# Mutating an antibody Fv against a Thiotrichaceae thioredoxin family protein

An aspartate, set in a loop between a methionine and an arginine, marked the site studied here on a thioredoxin family protein from Thiotrichaceae. The binder was an antibody Fv, with its heavy (HC) and light (LC) chains each numbered sequentially. All structures were modeled, so every effect on binding is a prediction rather than a measurement.

Target sequence: MTQVTFVKKKLENGDWCAKCNDVSARLEKDGTAGFIDRTVVADLADPKSEGIQLAEQYSMDRAPFFVVKDSETNSVEVFDVYFKFKRHMERFAKTA

Starting design: VH: QVQLVQSGAEVKKPGSSVKVSCKASGGEFDGGRRSWVRQAPGQGLEWMGGILSNWKVTNYAQKFQGRVTITADESSAYMELSSLRSEDTAVYYCATKGIPADQPADGYWGQGTLVTVSS VL: DIQMTQSPSTLSASVGDRVTITCRASQNVAGRLAWYQQKPGKAPNLLIYKTSNIQTGVPSRFSGSGSGTEFTLTISSLQPDDLATYYCQQDLMPRTFGQGTKVEVK

A model of the two together, with the target as the first chain:
């Protein structure tokens, strides 16, 4: 079973980061938004926000990023480049 | 290639503090993360903590909670260790990963800084 | 914190031997396991990341394997240049190293 978490950065002024908006638009345009099981916030005003905790856990320096957990193989893949996420999910869906 | 250059060796008395710097340069460094690892003479590697400066987040090994402070600016990271004891005598390394998210390990290391704590 | 236990603590082998070092984690590390080589007087050098991915520039005689809590670094044909201490590290947060394995070349 695969769980996909999409992490978006919220700036201190309350706006999403520009790349976060671009990737969100690409997810809708490419029809890949359906792969996302949950969307979480890395809120720069809240160091304890779930998105920042995930960034710390996986040493992710930038947003947005994707965390792909596979409970059958106990593996975690992390992507901060949309194209790499898309290719990964398309390969995985073919084998699933 | 990223290069990490650390400050020079230091001799300190018990009870004092030390601050080691780590300057990054090179084309692939994004400024986002630095780890600190130490090695006492004849001993293994010990992860002390790290900083994700793009997120303003630090994480410390439990052993060092309360004694270590890691900070960073655009090109440099700093590790300060307080209440020094003789067992803190070690070589202190800074390290960082590369840019790709799918390579999470520390691929670039500084030259090390010897800190000697003696009475 | 996740404890990492390496075995053996030291080993001595001849040039050309197959060498295996094991690393056990106290809990599942989601495949986030790295191997480092440290030669005397030098900073550590990354060999393997995410269990089995060989870092650029590392000789192909090095390989990594494992899953769950058990991991292995293999040197298929030991060379004199492989005299070093080897460390595993899980790179979840907080990160932890194994205690190291010193490899001596006869």
């Amino acid at each position: 079973m695969t769980q996909v978490t999409f992490v978006k950065k919220k700036l201190e002024n309350g706006d999403w980061c520009a790349k976060c908006n671009d990737v969100s638009a690409r997810l809708e345009k490419d029809g890949t938004a359906g792969f996302i099981d949950r969307t979480v916030v890395a809120d720069l005003a809240d160091p304890k926000s779930e998105g920042i905790q995930l960034a710390e856990q996986y040493s992710m320096d930038r947003a947005p990023f994707f965390v792909v957990k596979d409970s059958e193989t106990n593996s975690v893949e992390v992507f901060d480049v949309y194209f790499k996420f898309k290719r990964h999910m398309e390969r995985f869906a073919k084998t699933a | 290639q990223v290069q990490l250059v650390q400050s020079g060796a230091e001799v300190k008395k018990p009870g004092s503090s030390v601050k080691v710097s780590c300057k990054a340069s090179g084309g692939e460094f994004d400024g986002g993360r630095r780890s600190w690892v130490r090695q006492a003479p004849g001993q293994g590697l010990e992860w002390m903590g790290g900083i994700l400066s793009n997120w303003k987040v630090t994480n410390y090994a439990q052993k060092f909670q309360g004694r270590v402070t890691i900070t960073a600016d655009e090109s440099s990271a700093y590790m300060e260790l307080s209440s020094l004891r003789s067992e803190d005598t070690a070589v202190y390394y800074c390290a960082t990963k590369g840019i790709p998210a799918d390579q999470p390990a520390d691929g670039y290391w500084g030259q090390g800084t010897l800190v000697t704590v003696s009475s | 914190d996740i404890q990492m236990t390496q075995s053996p603590s030291t080993l001595s082998a001849s040039v050309g031997d197959r060498v295996t070092i094991t690393c056990r984690a106290s809990q599942n590390v989601a495949g986030r396991l790295a191997w480092y080589q440290q030669k005397p007087g030098k900073a550590p050098n990354l060999l393997i990341y995410k269990t089995s991915n060989i870092q650029t520039g590392v000789p192909s005689r090095f390989s990594g394997s494992g899953s769950g809590t058990e991991f292995t670094l293999t040197i298929s044909s030991l060379q004199p240049d492989d005299l070093a201490t080897y460390y595993c590290q899980q790179d979840l947060m907080p990160r932890t190293f194994g205690q190291g394995t010193k490899v001596e070349v006869k």

Initially, HC CDR-H2 lay against the target's S59–A63 loop and the preceding helix, while the LC met target E56, Y58, S59, V76 and E77. Each round mutated the best design so far, the incumbent, and was compared with it.

## Round 1: HC K56S

The predicted effect of HC K56S on binding was neutral. The CDR-H2 lysine had only grazed target E12, and serine made no lasting contact, so there was apparently little to lose. The starting design remained the incumbent.

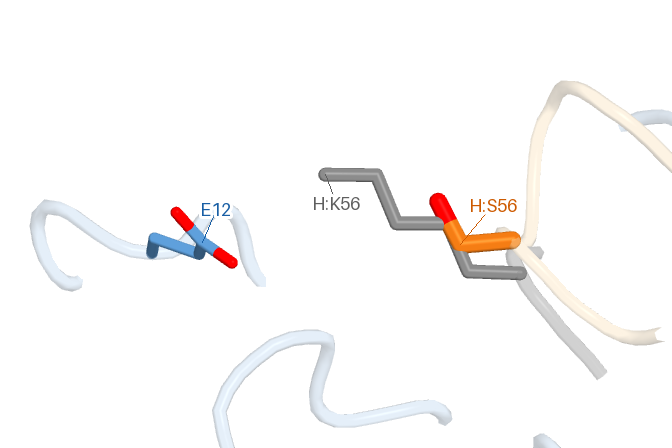
HC K56S beside target E12, with the old side chain in gray, the new one in orange and target residues in blue. Each close-up shows one of several predicted models, with close polar atoms joined by dashes; some don't hold up in repeat predictions, and the text doesn't count them.

## Round 2: LC M93L

For LC M93L, the computed verdict on binding was neutral. Leucine rested against target E56 as methionine had, one nonpolar side chain replacing another in CDR-L3, although LC L92 lost contact with target Y58. Methionine was kept.

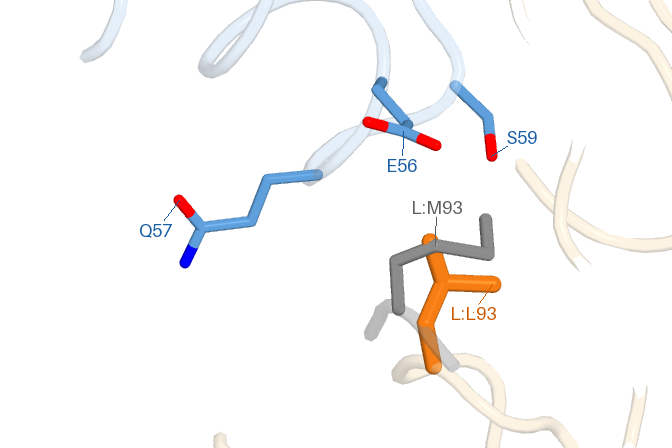
LC M93L with target E56, Q57 and S59.

## Round 3: HC R33K

HC R33K left the binder neither more nor less potent in the prediction. Both basic residues merely brushed target S59 and D61 from CDR-H1. A new contact between HC D30 and target R62 brought no evident benefit, and arginine stayed.

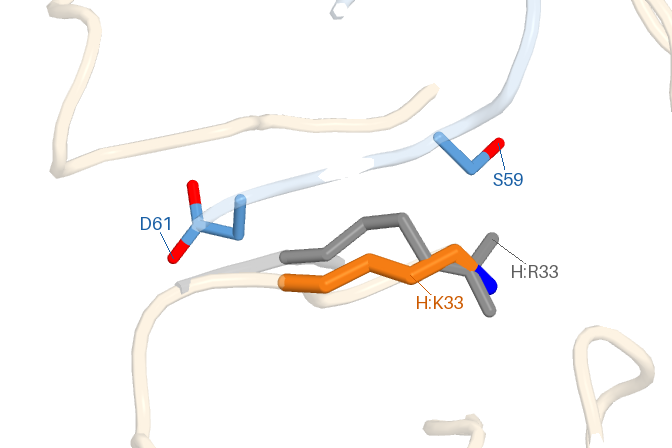
HC R33K with target S59 and D61.

## Round 4: HC N54Q/I99L and LC A30G/R32G

Modeling HC N54Q/I99L with LC A30G/R32G suggested poorer binding, and the variant could not be placed reliably on the target. In the incumbent, HC N54 hydrogen-bonded to the target D61 backbone, and HC I99 skimmed target R62 and D80. LC A30 touched target V76, while LC R32 lay against target Y58 and bonded to its backbone. The glycines removed side chains and may have loosened CDR-L1, but no single mutation could be blamed. All were discarded.

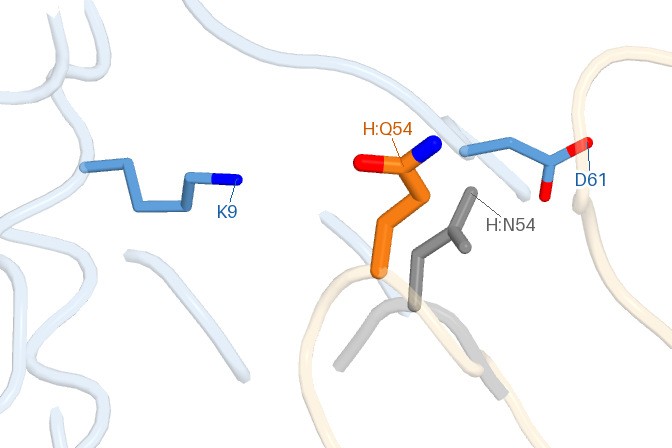
HC N54Q with target K9 and D61.

## Round 5: HC W55Y

According to the prediction, the HC W55Y variant bound far better than the incumbent. Tryptophan had occupied a pocket lined by target K9, A42, L44, I52, A55 and D61–A63, hydrogen-bonding to the M60 backbone. Tyrosine gave up target L44, I52 and A63, settled against M60 and bonded to the R62 backbone instead. The smaller ring may have fitted more comfortably between strand, helix and loop. This variant became the incumbent.

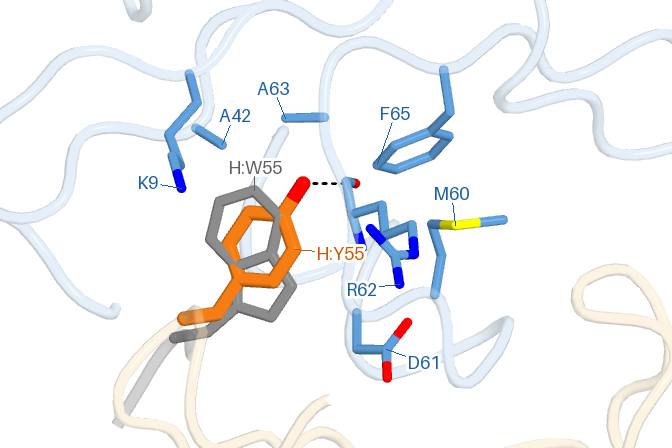
HC W55Y among target K9, A42, M60, D61, R62, A63 and F65.

## Round 6: HC N54L

Under HC N54L, predicted affinity went down. Leucine still touched target D61 but lost the hydrogen bond to its backbone. A nonpolar side chain of similar size thus seemed a poor substitute for the amide beside this charged loop, and asparagine was retained.

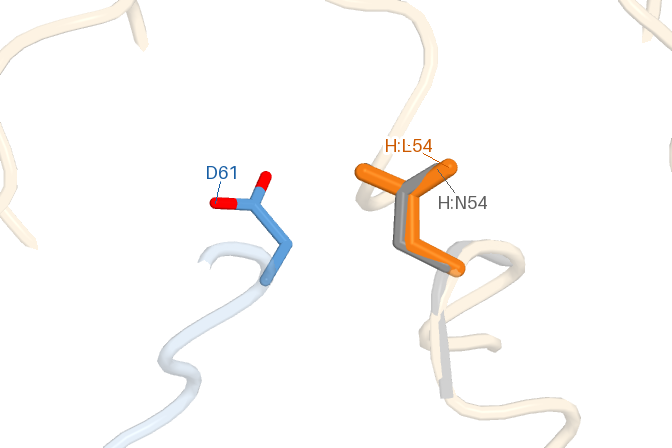
HC N54L beside target D61.

## Round 7: HC G32S/Y55W/T58V and LC L92Y

The predicted effect of HC G32S/Y55W/T58V with LC L92Y was strongly negative. HC S32 hydrogen-bonded to target D61, which glycine had scarcely reached. HC W55 traded tyrosine's bond to the target R62 backbone for bonds to those of M60 and D61. HC V58 lost threonine's faint contact with target E56, LC Y92 met target Y58 as leucine had, and the salt bridge that HC K56 had by then formed with target E12 disappeared.

Round 5 made tryptophan a plausible culprit, though it was not isolated here. The added hydrogen bonds did not rescue the set, which was dropped.

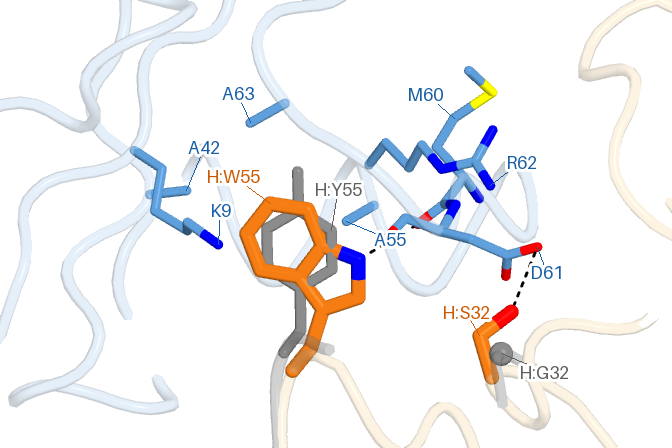
HC Y55W and G32S with target K9, A42, A55 and M60–A63.

## Round 8: HC Y55F/I99E/D102T and LC M93G

For HC Y55F/I99E/D102T with LC M93G, the computed verdict was favorable. HC F55 lost tyrosine's hydrogen bond but kept its other contacts and reached target A63 and F65, consistent with a largely nonpolar pocket. In CDR-H3, neither residue at HC 99 engaged the target steadily, while HC D102T exchanged a salt bridge to target K84 for contact with target D80.

LC G93 replaced methionine's contact with target E56 by a main-chain hydrogen bond to the target Q57 backbone, perhaps because glycine allowed a closer approach. HC V57 also came against target I52. The credit could not be divided, and all four mutations entered the incumbent.

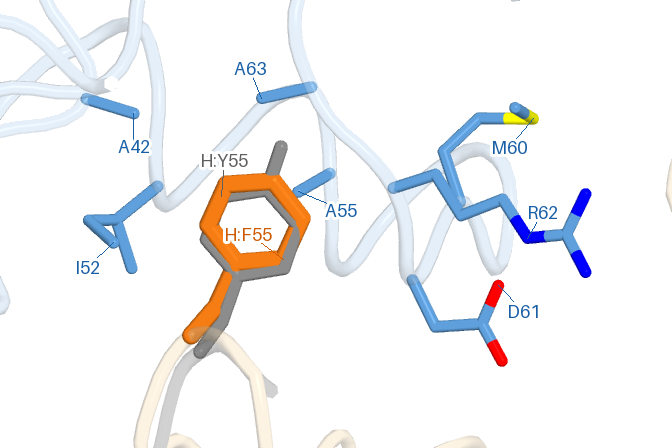
HC Y55F among target A42, I52, A55 and M60–A63.

## Round 9: HC A101S

HC A101S made no appreciable difference to predicted potency. Alanine no longer had a stable target contact, and serine only grazed target R62 and D80, so its hydroxyl apparently found no useful partner. Alanine stayed.

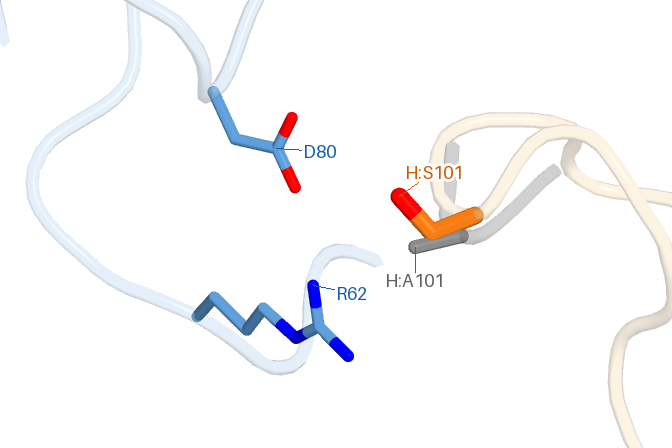
HC A101S with target R62 and D80.

## Round 10: HC L52P

Modeling HC L52P suggested much poorer binding, with no dependable arrangement of the complex. Leucine had rested against target A55 and S59. Proline shortens the side chain and restricts the backbone, and may have distorted the CDR-H2 loop carrying HC N54 and F55. It was rejected.

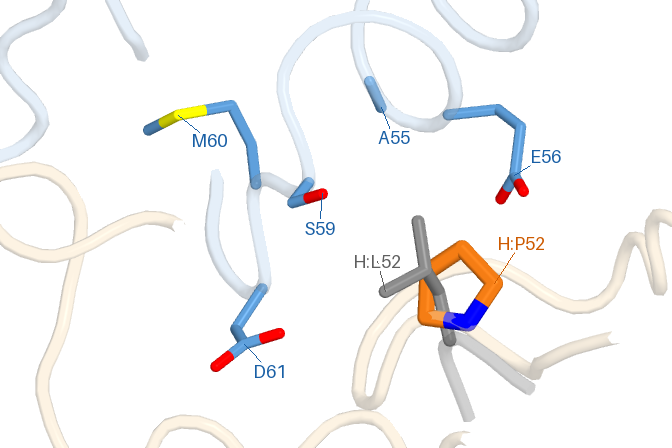
HC L52P with target A55, E56 and S59–D61.

## Round 11: LC K50S

The LC K50S variant was predicted to bind about as well as the incumbent. This CDR-L2 lysine had formed a salt bridge with target E77 at the start but by now hardly reached it, and serine made no persistent contact. The pairing appeared dispensable, although lysine was kept.

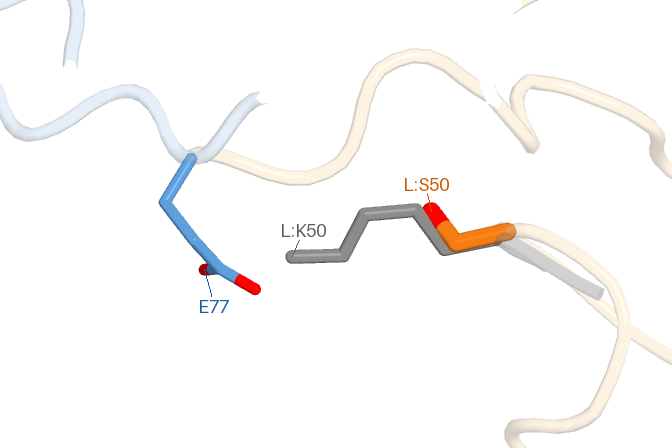
LC K50S beside target E77.

## Round 12: HC F55N

Under HC F55N, predicted affinity fell sharply, and no trustworthy complex emerged. Phenylalanine had spanned the pocket from target K9 and A42 to M60 and F65. A short, polar amide presumably could not fill that space, suggesting a limit to the benefit of a smaller residue. The incumbent stood.

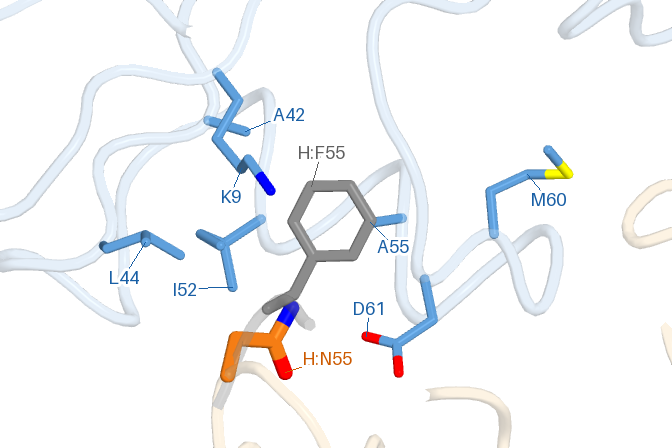
HC F55N among target K9, A42, L44, I52, A55, M60 and D61.

## Round 13: HC R33S/L52I and LC R32L/N53T

The predicted effect of HC R33S/L52I with LC R32L/N53T was neutral. HC S33 lost the bond that arginine's backbone had made to target D61, and HC I52 kept target S59 while exchanging A55 for D61. LC L32 lay against target Y58 without arginine's hydrogen bond, and LC 53 stayed clear of the target.

Elsewhere, HC K97 bonded to the target S59 backbone, HC T102 met target V78 and F79, and HC V57 left target I52. Gains and losses may have canceled, and the set was not adopted.

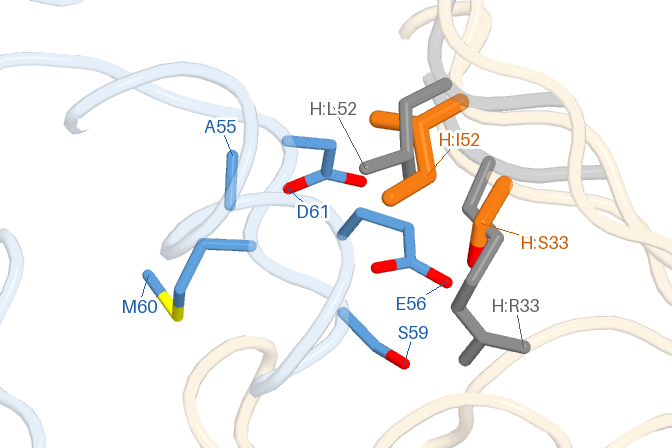
HC L52I and R33S with target A55, E56 and S59–D61.

## Round 14: HC L52F

For HC L52F, the computed verdict was strongly unfavorable. Phenylalanine kept target S59 and exchanged A55 for D61, as isoleucine had, so that shift alone did not explain the loss. HC R33 lost its bond to target D61, HC V57 left target I52, and HC N59 switched its bond to the backbone of target E56. LC G93 gained a bond to target S59, but LC K50 approached the similarly charged target K84. The bulky ring may have displaced the surrounding loops, and leucine was retained.

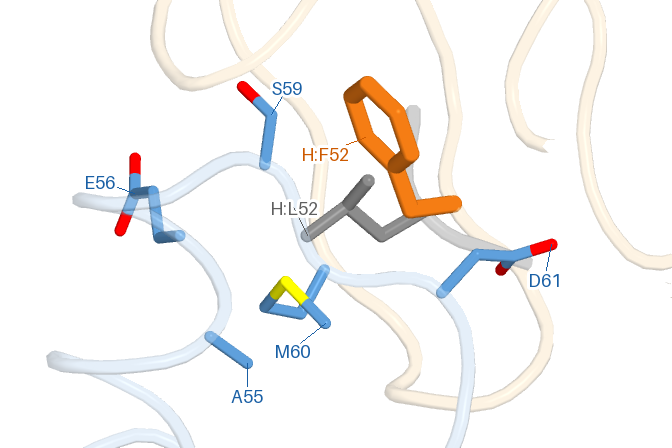
HC L52F with target A55, E56 and S59–D61.

## Round 15: HC N59H

HC N59H rendered the binder far less potent in the prediction. Histidine still touched target E56 but lacked asparagine's hydrogen bond to it. HC V57 also lost target I52, and LC G93 its bond to target Q57. The larger ring probably fitted poorly along this helix, and the mutation was discarded.

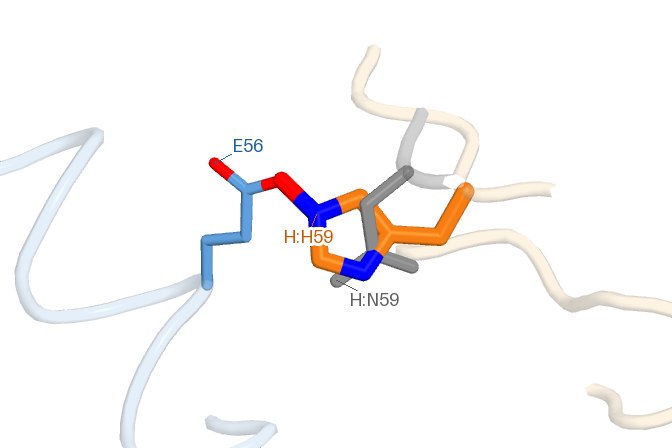
HC N59H beside target E56.

## Round 16: HC V57S

Modeling HC V57S suggested better binding. Valine had leaned on target I52, whereas serine lay against target E56 and hydrogen-bonded to it. HC L52 also gained contact with that glutamate, while HC N59 let go of it entirely. The hydroxyl appeared to take over asparagine's role, and this variant became the incumbent.

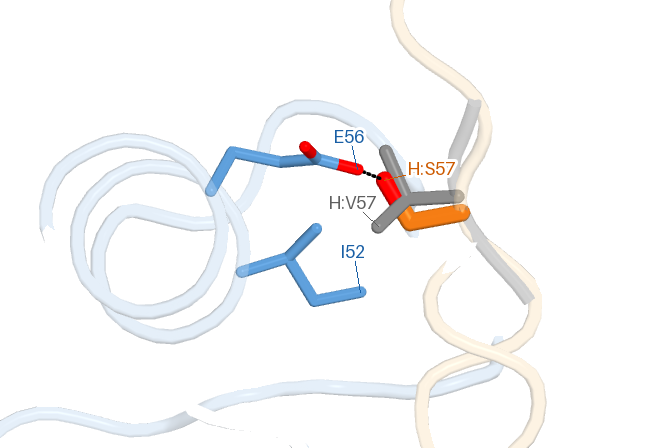
HC V57S with target I52 and E56.

## HC W55F/V57S/I99E/D102T and LC M93G

The best design combined these mutations from rounds 5, 8 and 16. It was predicted to bind far better than the starting design, with a confidently modeled interface.

Final design: VH: QVQLVQSGAEVKKPGSSVKVSCKASGGEFDGGRRSWVRQAPGQGLEWMGGILSNFKSTNYAQKFQGRVTITADESSAYMELSSLRSEDTAVYYCATKGEPATQPADGYWGQGTLVTVSS VL: DIQMTQSPSTLSASVGDRVTITCRASQNVAGRLAWYQQKPGKAPNLLIYKTSNIQTGVPSRFSGSGSGTEFTLTISSLQPDDLATYYCQQDLGPRTFGQGTKVEVK

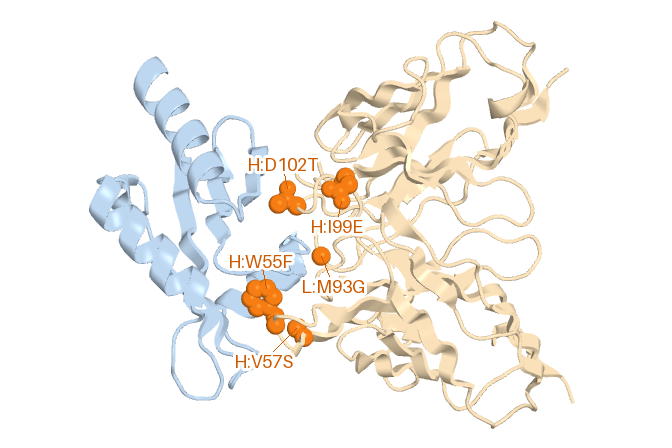
The final complex, with the target in pale blue, the binder in pale orange and side chains that differ from the start as orange spheres.

The predictions favored an interface carried by CDR-H2. Its center was a single aromatic ring, phenylalanine or tyrosine, at HC 55, in the pocket around target K9, A42, A55 and M60–A63. Beside it they favored asparagine at HC 54 to bond to the target D61 backbone, a medium aliphatic residue at HC 52, and a small hydrogen-bond donor for target E56, best supplied by HC S57 with HC N59 retained. LC G93 against target Q57 belonged to an improved combination but was never tested alone.

Lysines at HC 56 and LC 50 formed salt bridges in the final model, yet each had been replaceable when tested. The substitutions to avoid, on these predictions, were tryptophan or asparagine at HC 55, proline or phenylalanine at HC 52, leucine at HC 54 and histidine at HC 59.